The binder covered a short stretch of the target, a ParE-like toxin domain-containing protein from Burkholderiaceae. This surface ran from a loop through a small helix into a strand and the turn beyond it, mixing hydrophobic side chains with accessible backbone.

Target sequence: MQQGSEVVRCRKASSRGDTVGAAAERARLKASVAGAAIDLSAAAHLPAVLRRALKVLKRLEEGAHPLSLGAQILVRRGGDFSVPIGYSYRLLVDACTLRPTLFISHETYNGLV

Starting binder, a three-helix miniprotein of 66 residues: QSSIERSLEANRGDLEEVRDDPEATKIYIRILKLGEKGIKEMSEEERREMRRLIAEFERLLREQQQ

Structure prediction before any mutation:
Amino acid sequence: MQQGSEVVRCRKASSRGDTVGAAAERARLKASVAGAAIDLSAAAHLPAVLRRALKVLKRLEEGAHPLSLGAQILVRRGGDFSVPIGYSYRLLVDACTLRPTLFISHETYNGLV
Amino acid sequence: QSSIERSLEANRGDLEEVRDDPEATKIYIRILKLGEKGIKEMSEEERREMRRLIAEFERLLREQQQ
Repeated sequence: MQQGSEVVRCRKASSRGDTVGAAAERARLKASVAGAAIDLSAAAHLPAVLRRALKVLKRLEEGAHPLSLGAQILVRRGGDFSVPIGYSYRLLVDACTLRPTLFISHETYNGLV
Repeated sequence: QSSIERSLEANRGDLEEVRDDPEATKIYIRILKLGEKGIKEMSEEERREMRRLIAEFERLLREQQQ
């Protein structure tokens, strides 16, 4: 008799497709990063940061002003904008063109400003 | 959190720096409000006004520190 008086029929956690779905999602993310307007390699190993950066880049492409995206104005650097991407990254935007210019870690950013 | 509140928090340092200068404060709030409305592409007139306001704020900030 394999069991006691309680036959436990566990429903397996729904992780079906994680391996295949995860690979497909990474491929889509990699393609999106490769097509991005600027180099996102500073966060190449951080998918969540990359997705946030891509979302912000899309909003900028759609014409959203950086200040509507939570940007800080860099008044002592010509009025460029700095959009926070998570806690540890910044996306810089040119004051005149409103185009993204640089994606960098907060540590690198602090060394520049 | 409303977008203007997010902008105020993101730019708190500059707001604190000019807290005793009502003209500079008014210009800075105008900048933040104009940018917040830019959820969709701003008109060329609005973009020109934004650049003018930022330049004026930078001038006032520089004068404050002389």

All structures and effects on binding described here were computed, and none was measured.

In the starting model, the binder's first helix hydrogen-bonded to the target backbone through Ser7 and Asn11, and its Glu17 formed a salt bridge with target Arg76. The other helices lay against target His65, Leu67, Ile73, Val75 and Phe81. Each mutant was made from the working design, the best up to that point, and compared with it.

## Mutant 1: positions 4 and 28

With Ile4Leu and Tyr28Met, the binder ranked far better. Position 4, in the first helix, had no stable target contact before or after. In the second helix, Met28 rested on target Ile73 as the tyrosine had. Elsewhere, binder Ser3, Ala10 and Ile54 gained contacts with target Ser68, Gln72 and Ile73, respectively. Flexible methionine may have let the helices settle closer, although neither substitution was tested alone. This became the working design.

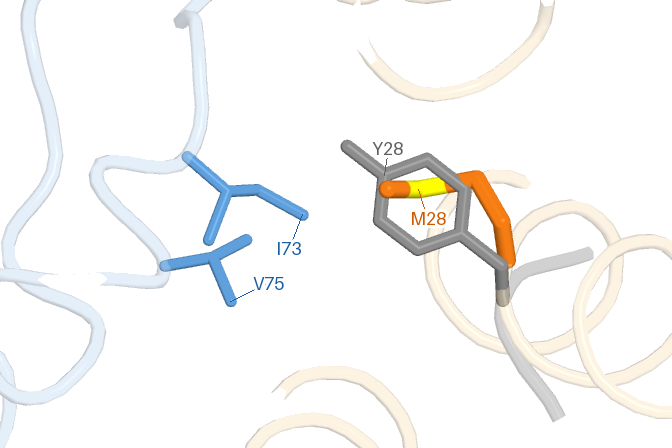
Tyr28Met beside target Ile73 and Val75, with the old side chain gray, the new one orange and target residues blue. In every panel, a dashed line is a polar contact in that particular model; the text counts only contacts that most of the models share.

## Mutant 2: positions 6 and 10

Arg6Lys and Ala10Ser, both in the first helix, left the ranking about the same. Arg6 had only grazed target Ser68, Leu69 and Gly70, and lysine grazed just Gly70. Ser10 kept alanine's contact with target Gln72 and added a hydrogen bond to the Gly70 backbone, which may merely have replaced one with water. Neither substitution was kept.

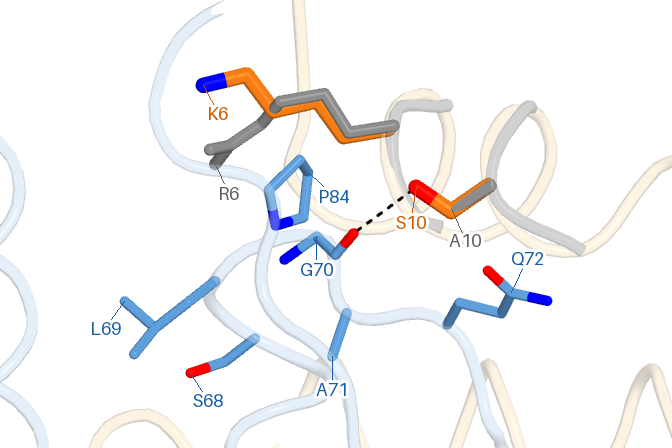
Ala10Ser and Arg6Lys near target Ser68, Leu69, Gly70 and Gln72.

## Mutant 3: positions 10 and 54

The mutant carrying Ala10Leu and Ile54Tyr ranked far worse and could not be placed reliably on the target. Ala10 had sat against target Gln72, and Ile54, in the third helix, against target Ile73 and Phe81. Both replacements were larger, so crowding at either site was plausible. The working design stood.

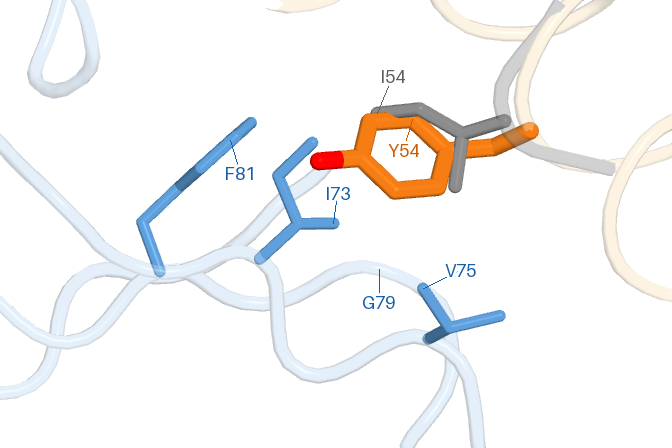
Ile54Tyr overlaid on the earlier pose, with target Ile73, Val75 and Phe81.

## Mutant 4: positions 31 and 38

Ile31Gly and Gly38Ala, both in the second helix, produced a mutant that ranked better. Position 31 only brushed target Leu67 and Ile73 in either form. Gly38 had hydrogen-bonded through its backbone to target His65 and Ser68, whereas Ala38 leaned against His65.

The binder shifted, bringing its Ser3 onto target Leu69 and its Leu4 and Ser7 onto target Leu67. Binder Ser3 and Gly35 lost their contacts with target Ser68, and Ala10 left target Gln72. Better hydrophobic packing may have outweighed the lost hydrogen bonds, but the credit could not be divided. Both substitutions entered the working design.

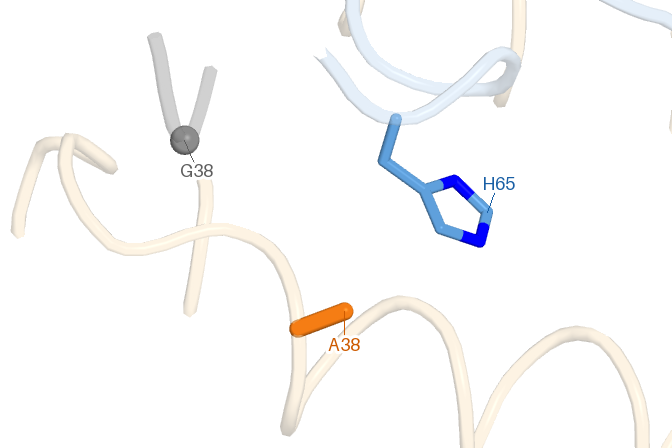
Gly38Ala beside target His65, with the old binder overlaid on the new pose.

## Mutant 5: positions 14 and 27

After Asp14Leu and Ile27Gln, the ranking was essentially unchanged. Leu14, in the first helix, lay on target Gln72, which the aspartate had scarcely reached. Gln27, in the second, preserved isoleucine's contact with target Val75 and extended to Gly78 and Gly79, hydrogen-bonding to the Gly78 backbone. Binder Ile39 lost target Ser68. The added contacts brought no net benefit, and the pair was not adopted.

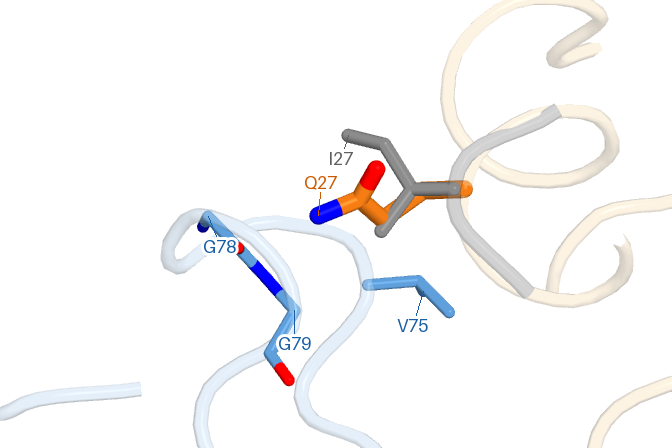
Ile27Gln with target Val75, Gly78 and Gly79.

## Mutant 6: positions 11 and 28

Combining Asn11His with Met28Glu ranked far worse, leaving no trustworthy model of the complex. Asn11 had hydrogen-bonded to the backbone of target Ala71 and Ile73, an arrangement a histidine ring would struggle to copy. Met28 had covered target Ile73 and Val75, where glutamate would put a charge against hydrophobic side chains. Either could have explained the drop, and both were discarded.

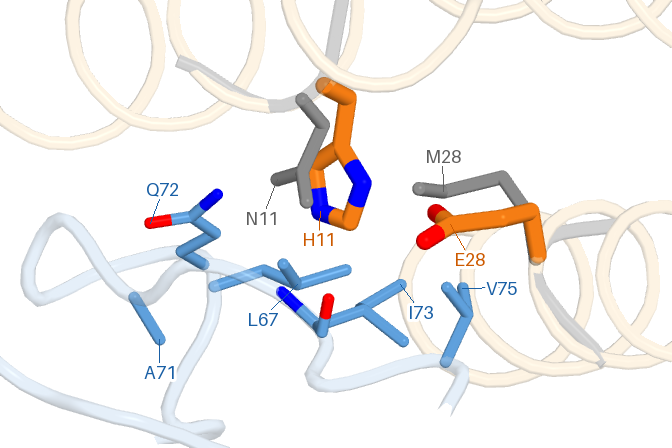
Asn11His and Met28Glu overlaid on the earlier pose, near target Ala71, Ile73 and Val75.

## Mutant 7: positions 3 and 17

Ser3Ala with Glu17Thr ranked about level with the working design, which was retained. At opposite ends of the first helix, Ala3 still touched target Leu69 and Thr17 still hydrogen-bonded to target Arg76. That bond used the binder's backbone, which probably explained why the glutamate side chain was dispensable.

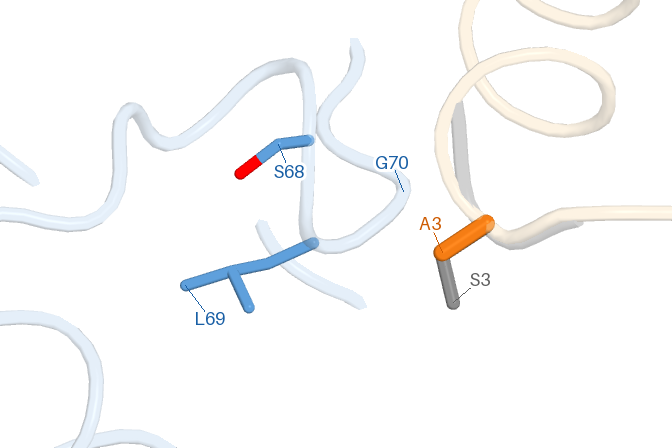
Ser3Ala near target Ser68, Leu69 and Gly70.

## Mutant 8: positions 4 and 39

The pairing of Leu4Tyr and Ile39Ser ranked worse. Tyr4 stayed on target Leu67 and also reached Ser68, while binder Ser7 gained a hydrogen bond to the target Gly70 backbone. However, Ile39, in the loop after the second helix, had covered target His65, Leu67 and Ser68, and serine made no lasting contact. Losing that hydrophobic cover was the likelier cause. Neither change went forward.

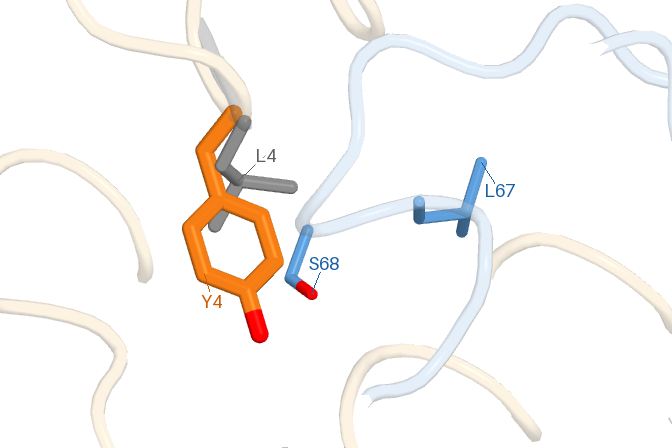
Leu4Tyr beside target Leu67 and Ser68.

## Mutant 9: positions 14 and 39

Asp14Leu together with Ile39His ranked worse and was set aside. Leu14, like the aspartate, only skimmed target Gln72 and Ile73. His39 held target Ser68 but lost His65 and Leu67. Binder Leu4 picked up target Ser68, while binder Glu17 and Asp21 lost their hydrogen bond and salt bridge to target Arg76. Since Asp14Leu had been tolerated in mutant 5, suspicion fell on the more polar residue at 39.

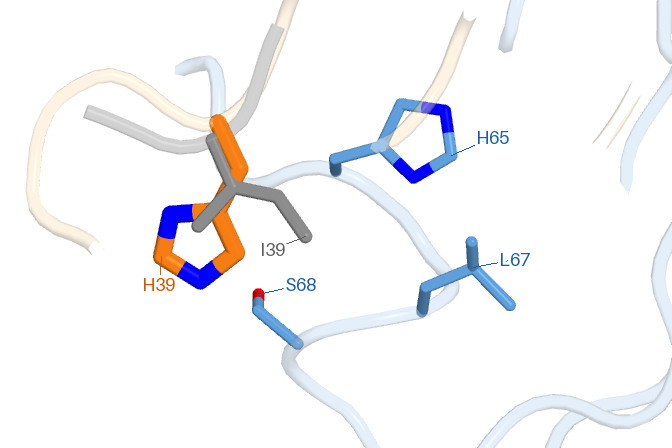
Ile39His with target His65, Leu67 and Ser68.

## Mutant 10: positions 3 and 35

Introducing Ser3Leu and Gly35Ile gave a mutant that ranked far worse, with no dependable docking arrangement. Ser3 had rested on target Leu69, and Gly35, in the second helix, had lightly touched target His65 and Leu67. A branched side chain replacing glycine could have pushed that helix away, though Leu3 might also have interfered. Both were dropped.

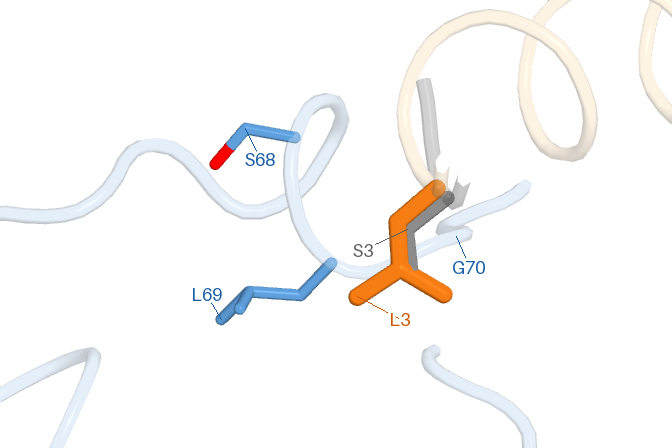
Ser3Leu near target Ser68, Leu69 and Gly70.

## Mutant 11: positions 11 and 39

Asn11Tyr plus Ile39Pro ranked far worse and was not kept. Tyr11 lay across target Leu67, Gln72 and Ile73 and still bonded to the Ala71 backbone, but lacked asparagine's bond to Ile73. Pro39 held none of isoleucine's contacts. Binder Glu41 gained a salt bridge with target Arg59, while binder Ser7 lost target Leu67 and Glu17 lost its bond to target Arg76. Both substitutions probably weakened useful anchors.

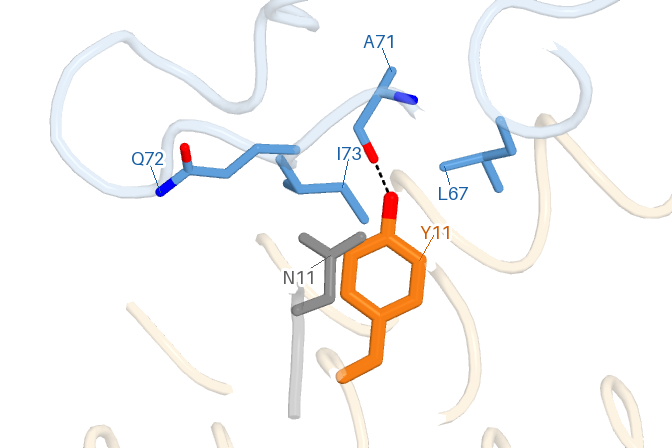
Asn11Tyr among target Leu67, Ala71, Gln72 and Ile73.

## Mutant 12: positions 21 and 24

With Asp21Trp and Ala24Ile, the design ranked far worse, and its placement was too uncertain to read contacts. Asp21, in the loop between the first two helices, had paired with target Arg76, a salt bridge tryptophan could not form. Ala24, early in the second helix, had fitted against target Val75, perhaps too snugly to allow isoleucine. The working design remained.

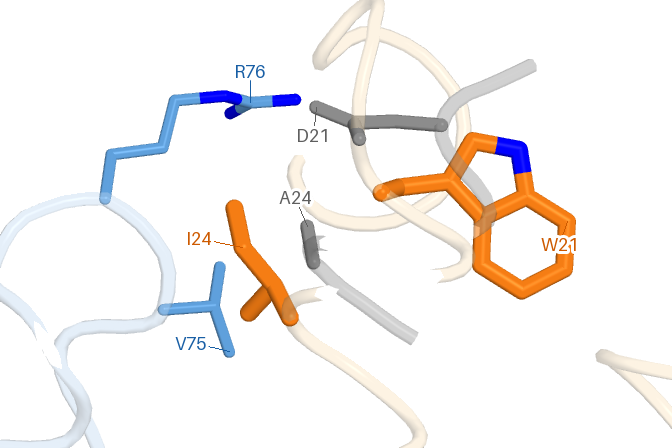
Ala24Ile and Asp21Trp overlaid on the earlier pose, beside target Val75 and Arg76.

## Mutant 13: positions 24 and 27

Ala24Ile, now with Ile27Arg, ranked far worse and was rejected. Ile24 touched target Gly78 as well as Val75. Arg27 left target Val75 for a hydrogen bond to the Gly78 backbone and salt bridges with target Asp80 and Asp94. The binder moved, and its Asp21 separated from target Arg76. The new charge pairs, likely exposed to water, apparently did not compensate for the disturbed fit.

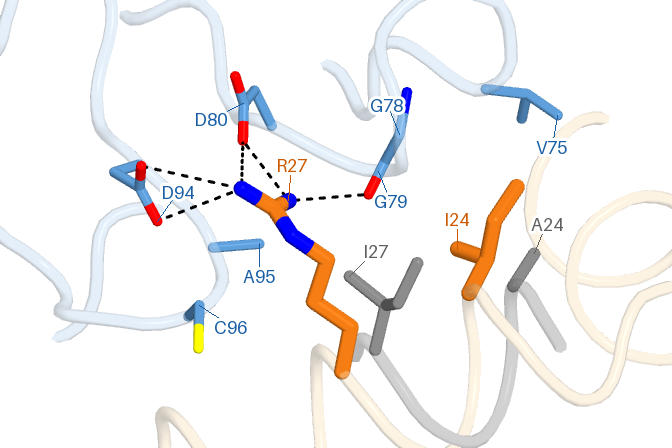
Ile27Arg and Ala24Ile near target Val75, Gly78, Asp80 and Asp94, with the old binder overlaid on the new pose.

## Mutant 14: positions 7 and 27

The Ser7Leu and Ile27Leu mutant ranked far worse. Ser7 had nestled against target Leu67 and Gly70 and hydrogen-bonded to the Ala71 backbone; leucine retained only Leu67. Leu27 traded target Val75 for Gly78. Binder Ala10 regained target Gln72, but Ser3 and Leu4 came off target Leu69 and Leu67, suggesting that Leu7 had levered the first helix outward. Neither substitution was retained.

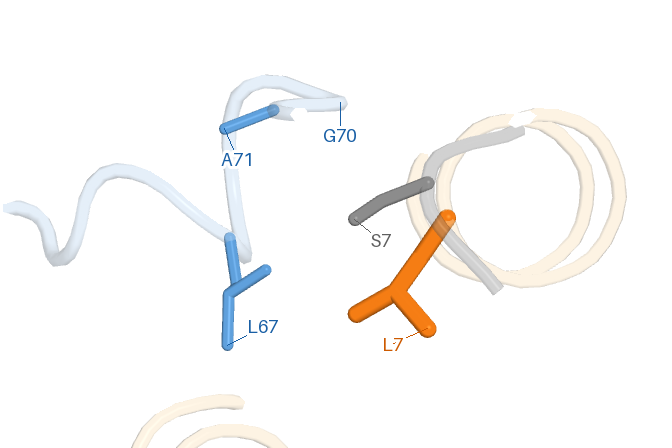
Ser7Leu beside target Leu67, Gly70 and Ala71.

## Mutant 15: positions 3 and 24

Ser3Ala and Ala24Gly made little difference to the ranking, so the working design stayed. Ala3 again met target Leu69. Gly24 hardly reached target Val75, which also lost binder Ile27 but gained binder Val18. The bonds from binder Glu17 and Asp21 to target Arg76 disappeared too, implying that they were not essential.

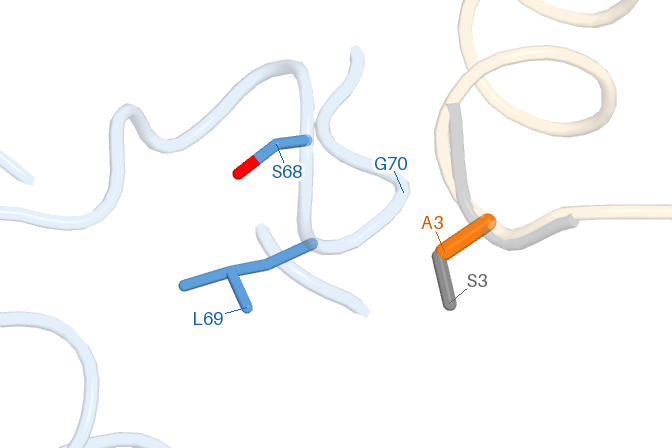
Ser3Ala with target Ser68, Leu69 and Gly70.

## Mutant 16: positions 7 and 24

Substituting Ser7Val and Ala24Met yielded a design that ranked far worse and was not pursued. Val7 touched only target Gly70, without serine's hydrogen bond, and binder Ser3 and Leu4 again lost target Leu69 and Leu67. Met24 stretched across target Val75 and Arg76. Binder Val18 gained Val75, and Glu17 exchanged its backbone bond to Arg76 for packing and a salt bridge. The resemblance to mutant 14 implicated position 7, without clearing Met24.

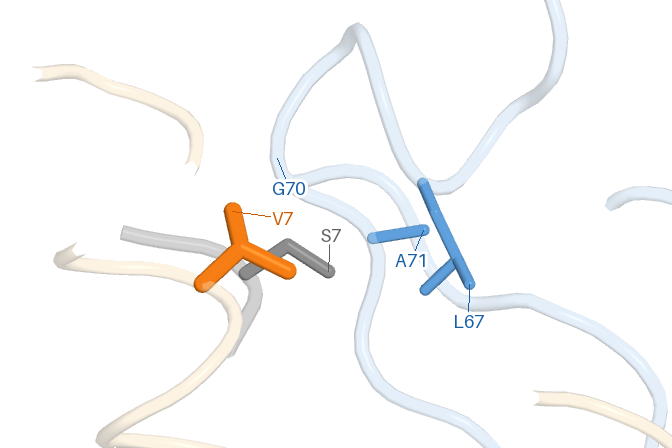
Ser7Val near target Leu67, Gly70 and Ala71.

## Mutant 17: positions 24 and 35

Ala24Tyr accompanied by Gly35His ranked far worse. Tyr24 left target Val75 to touch Gly79 and bond to its backbone. His35 met target Ala64 and His65, bonding to the latter's backbone. Binder Leu4 gained target Ser68, and Glu17 and Val18 gained target Val75, but binder Ile27, Ala38 and Ile39 lost target Val75, His65 and Ser68, respectively. The two rings seemed to have displaced the second helix, and neither was kept.

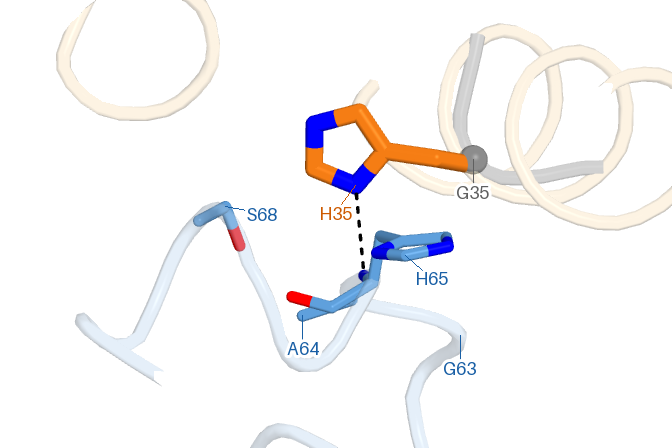
Gly35His near target Gly63, Ala64, His65 and Ser68, with the old binder overlaid on the new pose.

## What the predictions favored

The best design overall was mutant 4, carrying Ile4Leu, Tyr28Met, Ile31Gly and Gly38Ala. It ranked far better than the start, and its interface was predicted with confidence.

Final sequence: QSSLERSLEANRGDLEEVRDDPEATKIMIRGLKLGEKAIKEMSEEERREMRRLIAEFERLLREQQQ

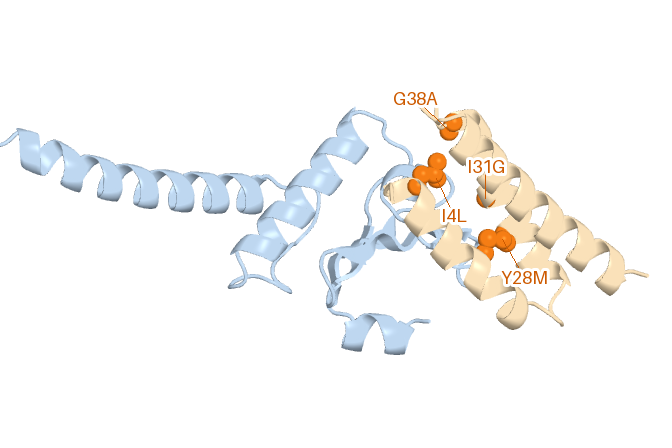
The final complex, with the target pale blue, the binder pale orange and side chains that differ from the start as orange spheres.

The predictions favored aliphatic cover on two target patches. Binder Leu4, Ala38 and Ile39 covered the one around target His65 and Leu67, and every mutant replacing Ile39 ranked lower. Binder Ala24, Ile27, Met28 and Leu32 covered target Ile73 and Val75. Between these patches, compact polar side chains, Ser7 and Asn11, satisfied the backbone of target Ala71 and Ile73.

Because substitutions came in pairs, the rules for single positions remained inferences. The models favored small residues at binder positions 3, 24 and 35, and disfavored hydrophobic replacements at 7, rings at 11 and charge at 28. Positions 6, 14 and 17 tolerated the changes tried, and the salt bridge to target Arg76 appeared optional. Extra bulk or peripheral salt bridges brought no predicted gain in binding when they came at the expense of the close fit along the target's helix and strand.